Interviewer: The target is a DUF3237 family protein from Bacillaceae: MKEPSLKKVMSLQIEVDEPIVAGQTGLGKRQLIPIRGGTVSGAVKGRVLPGGADAQIIRPNGRVDLSARYALETEEHEGVIVENNG

The starting antibody Fv, with heavy (HC) and light (LC) chains each numbered sequentially, is: VH: QVQLVQSGAEVKKPGASVKVSCKASGYTFTAYSINWVRQAPGQGLEWMGWIRPKSGRINYAQKVQGRVTMTADTSTSTAYMDLRSLRSDDTAVYYCAREPLIVIFNMDDSSEVWGQGTTVTVSS VL: DIVMTQTPLSLSVTPGQPASISCKSSQSVPLLLGRNQLYWYLQKPGQPPQLLIYEASNRASGVPDRFSGSGSGTDFTLKISRVEAEDVGIYYCMQRDVSRHTFGQGTKVEIK

Predicted complex (target, then binder):
Amino acid sequence: MKEPSLKKVMSLQIEVDEPIVAGQTGLGKRQLIPIRGGTVSGAVKGRVLPGGADAQIIRPNGRVDLSARYALETEEHEGVIVENNG
Amino acid sequence: QVQLVQSGAEVKKPGASVKVSCKASGYTFTAYSINWVRQAPGQGLEWMGWIRPKSGRINYAQKVQGRVTMTADTSTSTAYMDLRSLRSDDTAVYYCAREPLIVIFNMDDSSEVWGQGTTVTVSS
Amino acid sequence: DIVMTQTPLSLSVTPGQPASISCKSSQSVPLLLGRNQLYWYLQKPGQPPQLLIYEASNRASGVPDRFSGSGSGTDFTLKISRVEAEDVGIYYCMQRDVSRHTFGQGTKVEIK
Repeated sequence: MKEPSLKKVMSLQIEVDEPIVAGQTGLGKRQLIPIRGGTVSGAVKGRVLPGGADAQIIRPNGRVDLSARYALETEEHEGVIVENNG
Repeated sequence: QVQLVQSGAEVKKPGASVKVSCKASGYTFTAYSINWVRQAPGQGLEWMGWIRPKSGRINYAQKVQGRVTMTADTSTSTAYMDLRSLRSDDTAVYYCAREPLIVIFNMDDSSEVWGQGTTVTVSS
Repeated sequence: DIVMTQTPLSLSVTPGQPASISCKSSQSVPLLLGRNQLYWYLQKPGQPPQLLIYEASNRASGVPDRFSGSGSGTDFTLKISRVEAEDVGIYYCMQRDVSRHTFGQGTKVEIK
């Protein structure tokens, strides 16, 4: 794939909603950051679908482990699943 | 051309209310939150709150909780900030600003927009 | 609420020399989708604030490359590699939580 080409010609921007706290553990605080939507613009146009989330563990030392998954829909009604881990 | 245009300057007496409008154009109004930020003369920026126009959800700064109401009219693409029980220390320039989205790709030039500011003067 | 503390509060800089502004938060600035929710603004005299740096390290459109942002967690820095006359104004950091946002006190930058 040609990832650098897409970054030059499109914009992907996301809005989130308030965290859903799933609990406190010895490993840290667990929460889901809901993805409310977002925009896809430029040479590719579309929207970020609701229903995704950024799943996080906030460690006692302040580090954040995250795993985000969400879907995009282009104007041509093509779906793309995006996953981001950190 | 993304734009936020605010209502004109206001002079008020203590105890009165003021309602500042912020009309949006050039973008999908319901896709972005609107922040309200004020700046007293010679002072720094103070965040007052945000509104999500589609749902009407709000969050207010602690300092103004109970005295402020933020609303949005999606049919006119206009946000409003109503501040009640005015005091002399509410004298400030009030700004609306479109909240930026979280940027995954850096390809959009118009992610941040501020209104021109509305001066509110509270004096006896 | 997260308190944002800027240092220094005032800078007087010889043109062409570097400047550095620190922004420290009372707790970790939010990390949403892997992005630090930390923003730098410049307010020039008589103008609304304008965005310089988004998500800690990314320059906004039209911002010269002499401006750079860095940091994570609780410690963030804005650097100007060579201060020019047009850079005069008050610089603010701002954290954005999903719930509430806070600004630093501001750092006034002027030419000596």

Designer: Every structure and outcome here is a computational prediction, untested by experiment.

Interviewer: What happens with HC I102L/F105E/M107L and LC L33R?

Designer: The modelled interface deteriorates sharply, and no reliable binding pose emerges. Originally, HC F105 rests against target K7 and M10 through L12, and LC L33 against target I14 and D54. Putting charges at these largely greasy contacts may be costly, though the four changes cannot be separated.

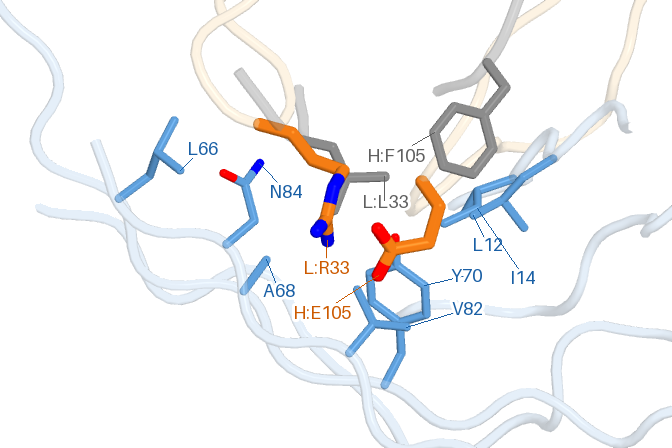
LC L33R and HC F105E, laid onto the earlier pose near target L12, I14 and Y70, with old side chains gray, new ones orange and target residues blue. In every panel, a dashed line is a polar contact in that particular model; the text follows the consensus of the predictions, so the two can differ.

Interviewer: And HC Y32N/R52K/I104V with LC L32F?

Designer: The modelled interface deteriorates. HC R52 forms salt bridges with target D17 and E18, whereas lysine only grazes the surface, so positive charge alone seems insufficient. HC F105 gains contact with target L6 but loses its backbone hydrogen bond to target L12.

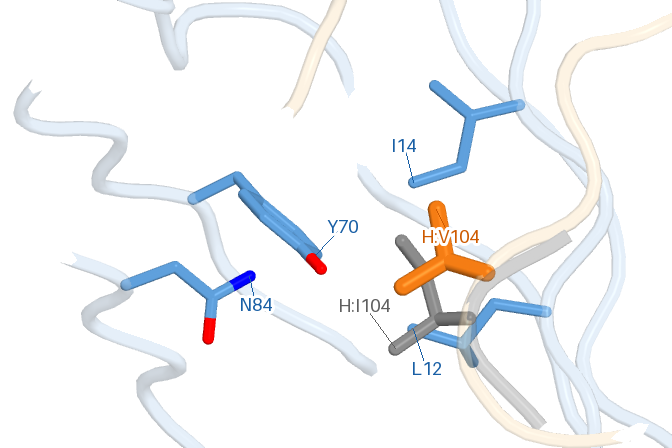
HC I104V beside target L12, I14, Y70 and N84.

Interviewer: What about HC S33R/I104V?

Designer: This improves the modelled interface and becomes the working design. In CDR-H3, the smaller HC V104 gives up target I14 but keeps its packing and backbone bond with target L12. HC F105 again reaches target L6, suggesting that valine lets its neighbor settle differently. HC R33 makes no consistent contact, so its contribution is unclear.

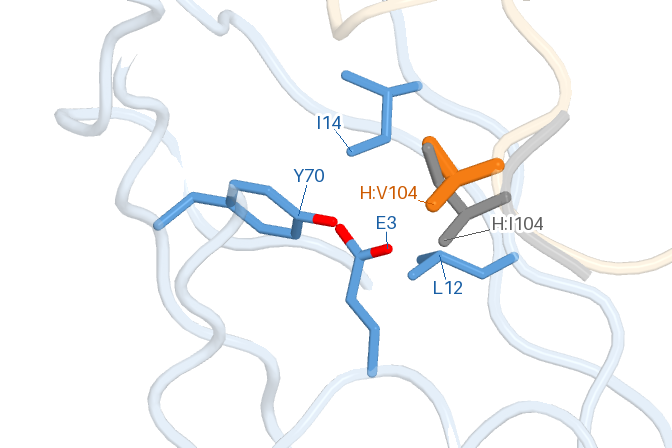
HC I104V with target E3, L12, I14 and Y70.

Interviewer: How does HC K54R with LC P30Q fare?

Designer: The modelled interface deteriorates severely, leaving no dependable pose. Neither original residue touches the target consistently, so contacts do not explain it. Losing proline might loosen CDR-L1.

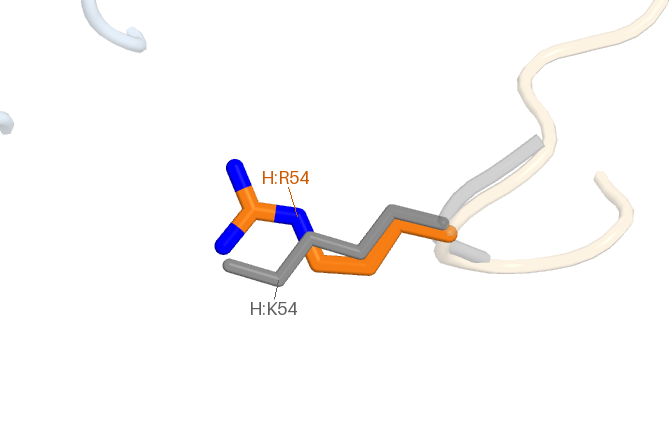
HC K54R laid onto the earlier pose, with no target residue close enough to draw.

Interviewer: And LC L33P/G34S?

Designer: There is a large deterioration in the modelled interface. LC P33 still touches target I14 and D54, but leucine's backbone hydrogen bonds to target D54 and N84 disappear. Proline has no amide hydrogen and restricts the backbone, which could account for that. LC position 34 only brushes target L66 either way.

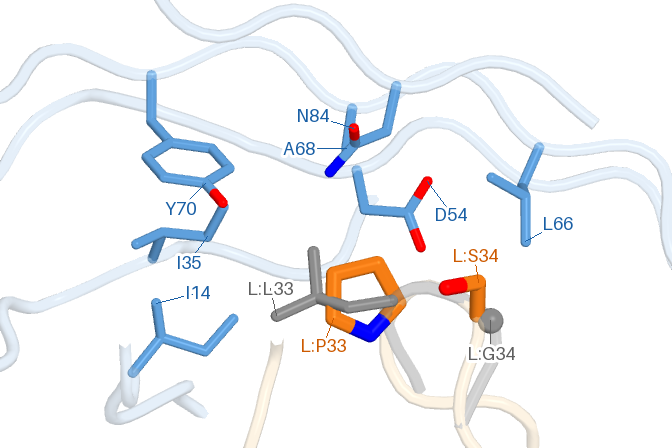
LC L33P/G34S near target I14, D54, L66 and N84.

Interviewer: What does HC I102V/F105S do?

Designer: It makes the modelled interface deteriorate. HC V102 preserves the backbone bond to target I14 and the contact with target V16. Serine is the likelier cause: the phenylalanine at HC 105 spans target E3, L6, K7, M10 and L12, while serine reaches only target S11.

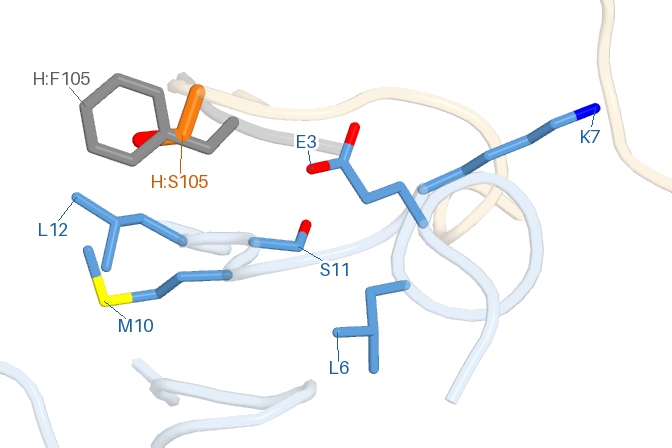
HC F105S beside target L6, K7, M10, S11 and L12.

Interviewer: Next is HC R52V/L101H/M107T with LC S99Y.

Designer: The modelled interface deteriorates greatly, with no trustworthy pose. In the working design, HC L101 lies across target Q13 to E15, and HC R52 pairs with target E15 and D17. Both change together, so I cannot single out either.

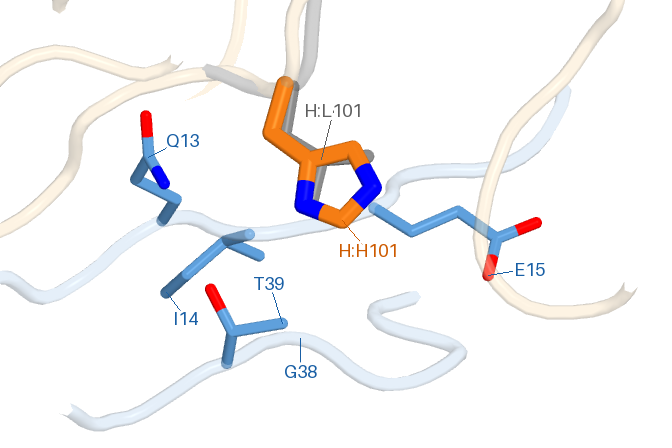
HC L101H laid onto the earlier pose near target Q13, I14 and E15.

Interviewer: How about HC R57G/I102P with LC L32I/L33I?

Designer: The modelled interface deteriorates steeply, although both LC isoleucines touch more of the target. Glycine removes HC R57's salt bridge to target D17. HC P102 loses the backbone bond to target I14, and HC V104 lets go of target L12. Extra packing apparently cannot replace those links along the target strand.

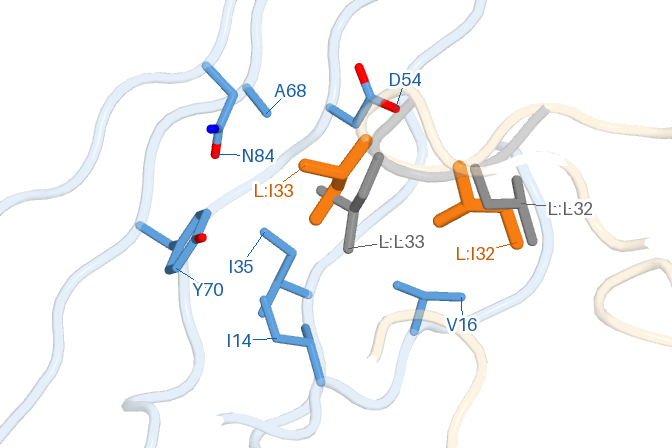
LC L32I/L33I near target I14, V16, I35 and D54.

Interviewer: And HC R52I/K54R with LC L31V/L32I?

Designer: Here the modelled interface improves, giving a new working design. HC I52 trades arginine's salt bridges for packing against target E15. HC R54 now forms a salt bridge with that glutamate, while HC S55 hydrogen-bonds to it. LC V31 keeps its backbone bond to target Q56 and shifts from target L66 to V64, and LC I32 adds target V16 to its contact with target I33. Both regions may contribute. HC K54R and LC L32I also appear in poorer variants, so context seems to matter.

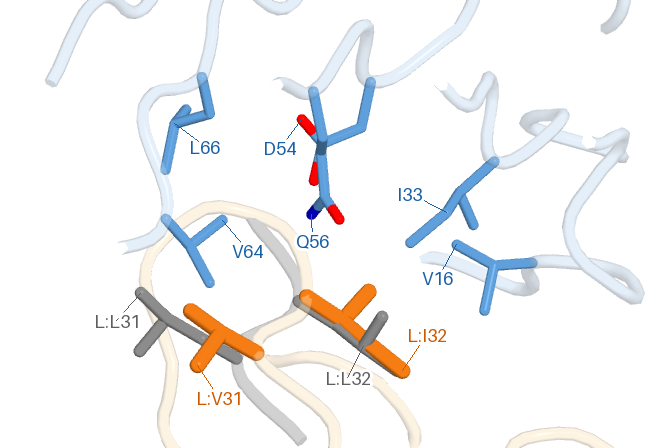
LC L31V/L32I near target V16, I33, Q56, V64 and L66.

Interviewer: What comes of HC Y32A/D109Y?

Designer: A major deterioration of the modelled interface, without a credible pose. HC Y32 leans on target Q13, and HC D109 hydrogen-bonds to target S11 and, through a backbone bond, Q13. Shrinking one and enlarging the other may disrupt this polar patch.

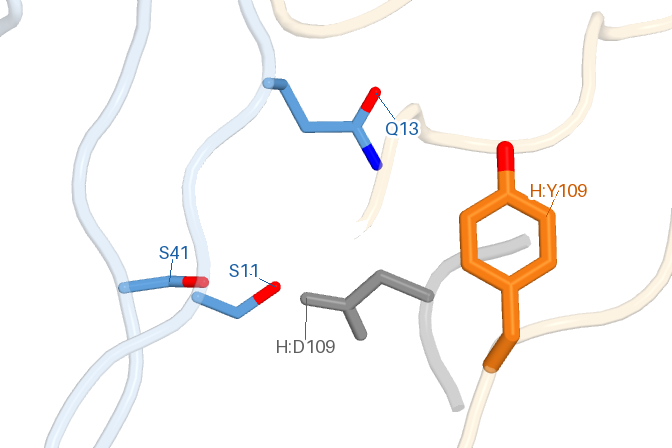
HC D109Y laid onto the earlier pose near target S11, Q13 and S41.

Interviewer: And HC Y32Q/L101I?

Designer: The modelled interface deteriorates markedly. HC Q32 only skims target Q13, and HC I101 loses leucine's steady hold on target Q13 to E15, perhaps because isoleucine branches closer to the backbone. HC R57 also approaches target R36, a like charge.

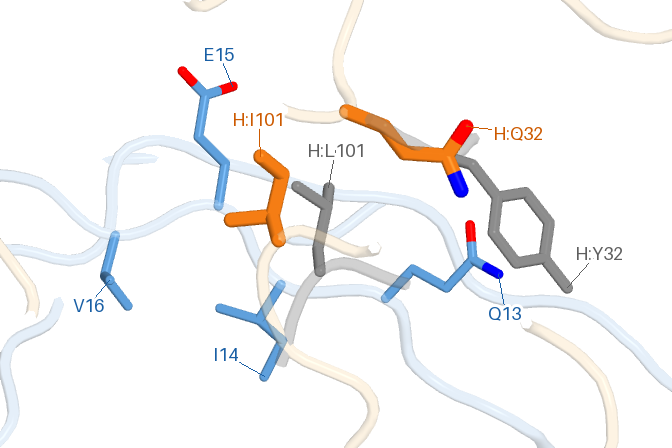
HC Y32Q/L101I beside target Q13 through V16.

Interviewer: What about HC I102Y/N106D/D109P with LC I32L?

Designer: Again the modelled interface deteriorates heavily. HC P109 loses aspartate's bonds to target S11 and Q13, although HC D106 still bonds to that serine. Both HC Y102 and LC L32 lose contact with target V16, plausibly weakening the hydrophobic packing between the two loops and the target.

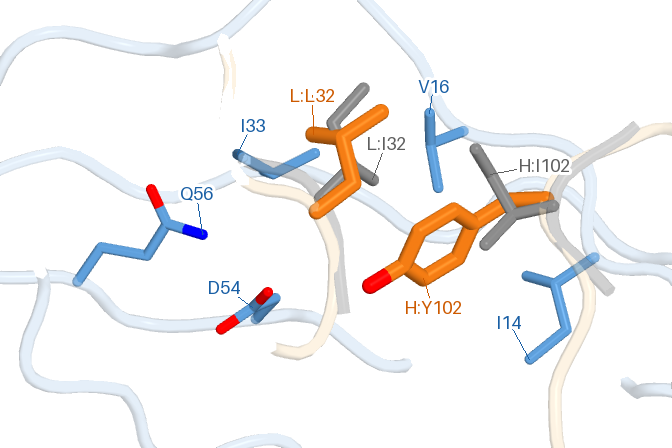
HC I102Y and LC I32L near target I14, V16 and I33.

Interviewer: How does HC I102Y/F105G/M107L/D109N compare?

Designer: The modelled interface deteriorates. HC Y102 retains isoleucine's contacts this time, and HC L107 gains target S11. But glycine abandons nearly all of HC F105's hydrophobic patch, and HC N109, despite aspartate's shape, makes no lasting contact. Either loss could be responsible.

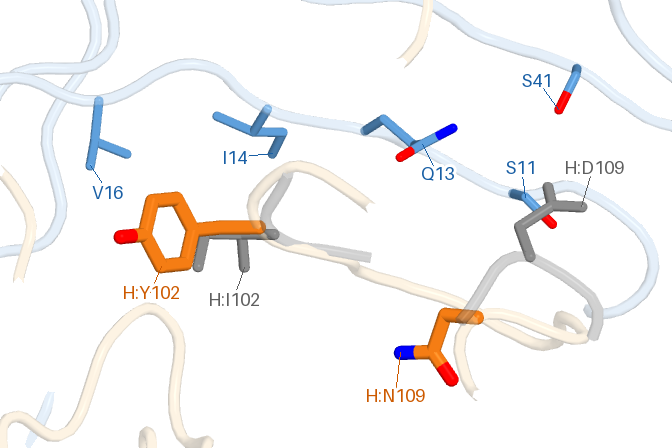
HC I102Y/D109N near target S11, Q13, I14 and V16.

Interviewer: And HC A31G/S55T/N106A with LC S99L?

Designer: That variant's modelled interface deteriorates too. Three hydrogen bonds vanish: HC 55 to target E15, HC 106 to target S11, and LC 99 to target E18. HC 31 also leaves target T39. These small polar contacts may matter collectively.

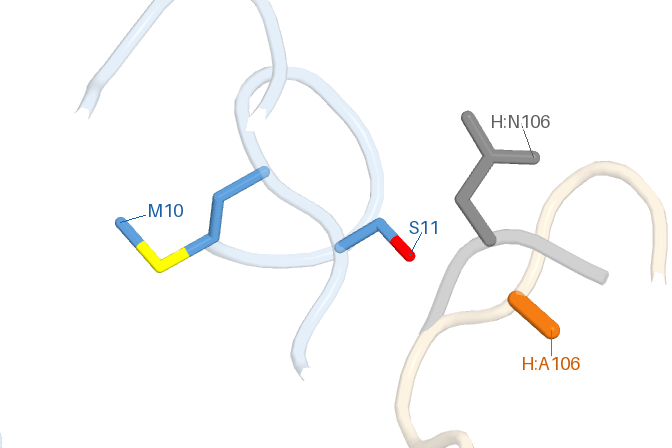
HC N106A beside target M10 and S11.

Interviewer: What follows from HC E99M/N106F with LC V31P/L33F?

Designer: The modelled interface deteriorates substantially. The phenylalanines find new partners, HC F106 at target L6 and K7, and LC F33 at target I35, A68 and Y70. However, backbone bonds go from LC 31 to target Q56, LC 33 to target D54, and HC V104 to target L12. HC V103 gains one to target I14, suggesting that CDR-H3 shifts along the strand.

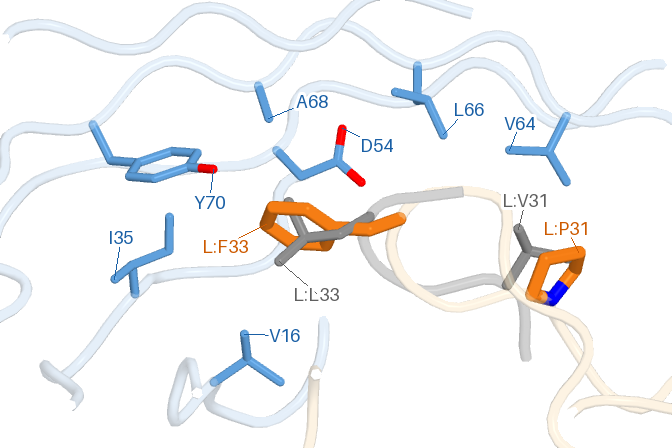
LC V31P/L33F near target I35, D54, V64, A68 and Y70.

Interviewer: And HC Y32F/R57Q/N59D/D109S?

Designer: No convincing pose forms, and the modelled interface deteriorates drastically. Glutamine cannot reproduce HC R57's salt bridges to target E15 and D17, and HC D59 adds negative charge near target E18. That mismatch is a plausible cause, alongside replacing HC D109.

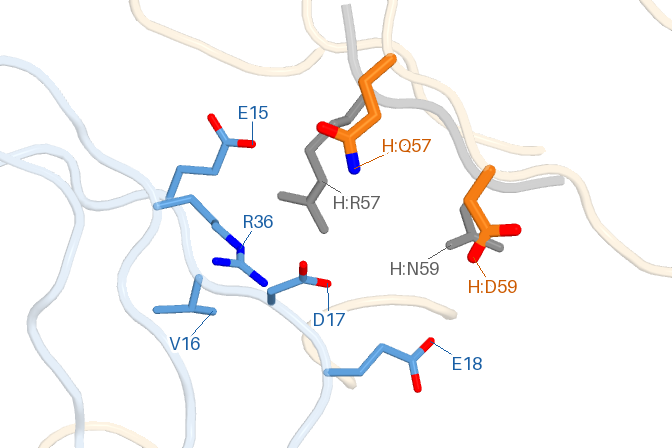
HC R57Q/N59D laid onto the earlier pose near target E15, D17, E18 and R36.

Interviewer: Which design is best overall?

Designer: The one carrying HC S33R/R52I/K54R/I104V and LC L31V/L32I. Its modelled interface improves greatly over the start and is predicted with confidence.

Its sequence is: VH: QVQLVQSGAEVKKPGASVKVSCKASGYTFTAYRINWVRQAPGQGLEWMGWIIPRSGRINYAQKVQGRVTMTADTSTSTAYMDLRSLRSDDTAVYYCAREPLIVVFNMDDSSEVWGQGTTVTVSS VL: DIVMTQTPLSLSVTPGQPASISCKSSQSVPVILGRNQLYWYLQKPGQPPQLLIYEASNRASGVPDRFSGSGSGTDFTLKISRVEAEDVGIYYCMQRDVSRHTFGQGTKVEIK

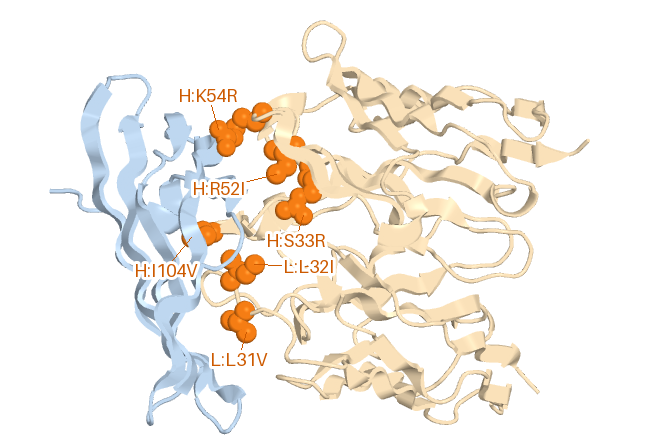
The final complex, with the target pale blue, the binder pale orange and side chains that differ from the start as orange spheres.

Interviewer: So what does this target want from a binder?

Designer: The predictions favor a CDR-H3 running along target S11 to V16, with backbone bonds from HC I102 and V104 to target I14 and L12. They favor leucine at HC 101, a large hydrophobic side chain at HC 105 covering target L6, M10 and L12, and aliphatic residues at LC 31 to 33, keeping leucine at 33.

The acidic stretch of target E15, D17 and E18 is best met by arginines at HC 54 and 57 and serines at HC 55 and LC 99. Target S11 and Q13 suit HC Y32, N106 and D109.

Since the changes all come in combinations, individual preferences remain inferences. Still, the predictions argue against prolines at backbone-bonding positions, small or charged replacements for HC F105, removing the charge at HC 57, and extra packing gained at the cost of backbone hydrogen bonds.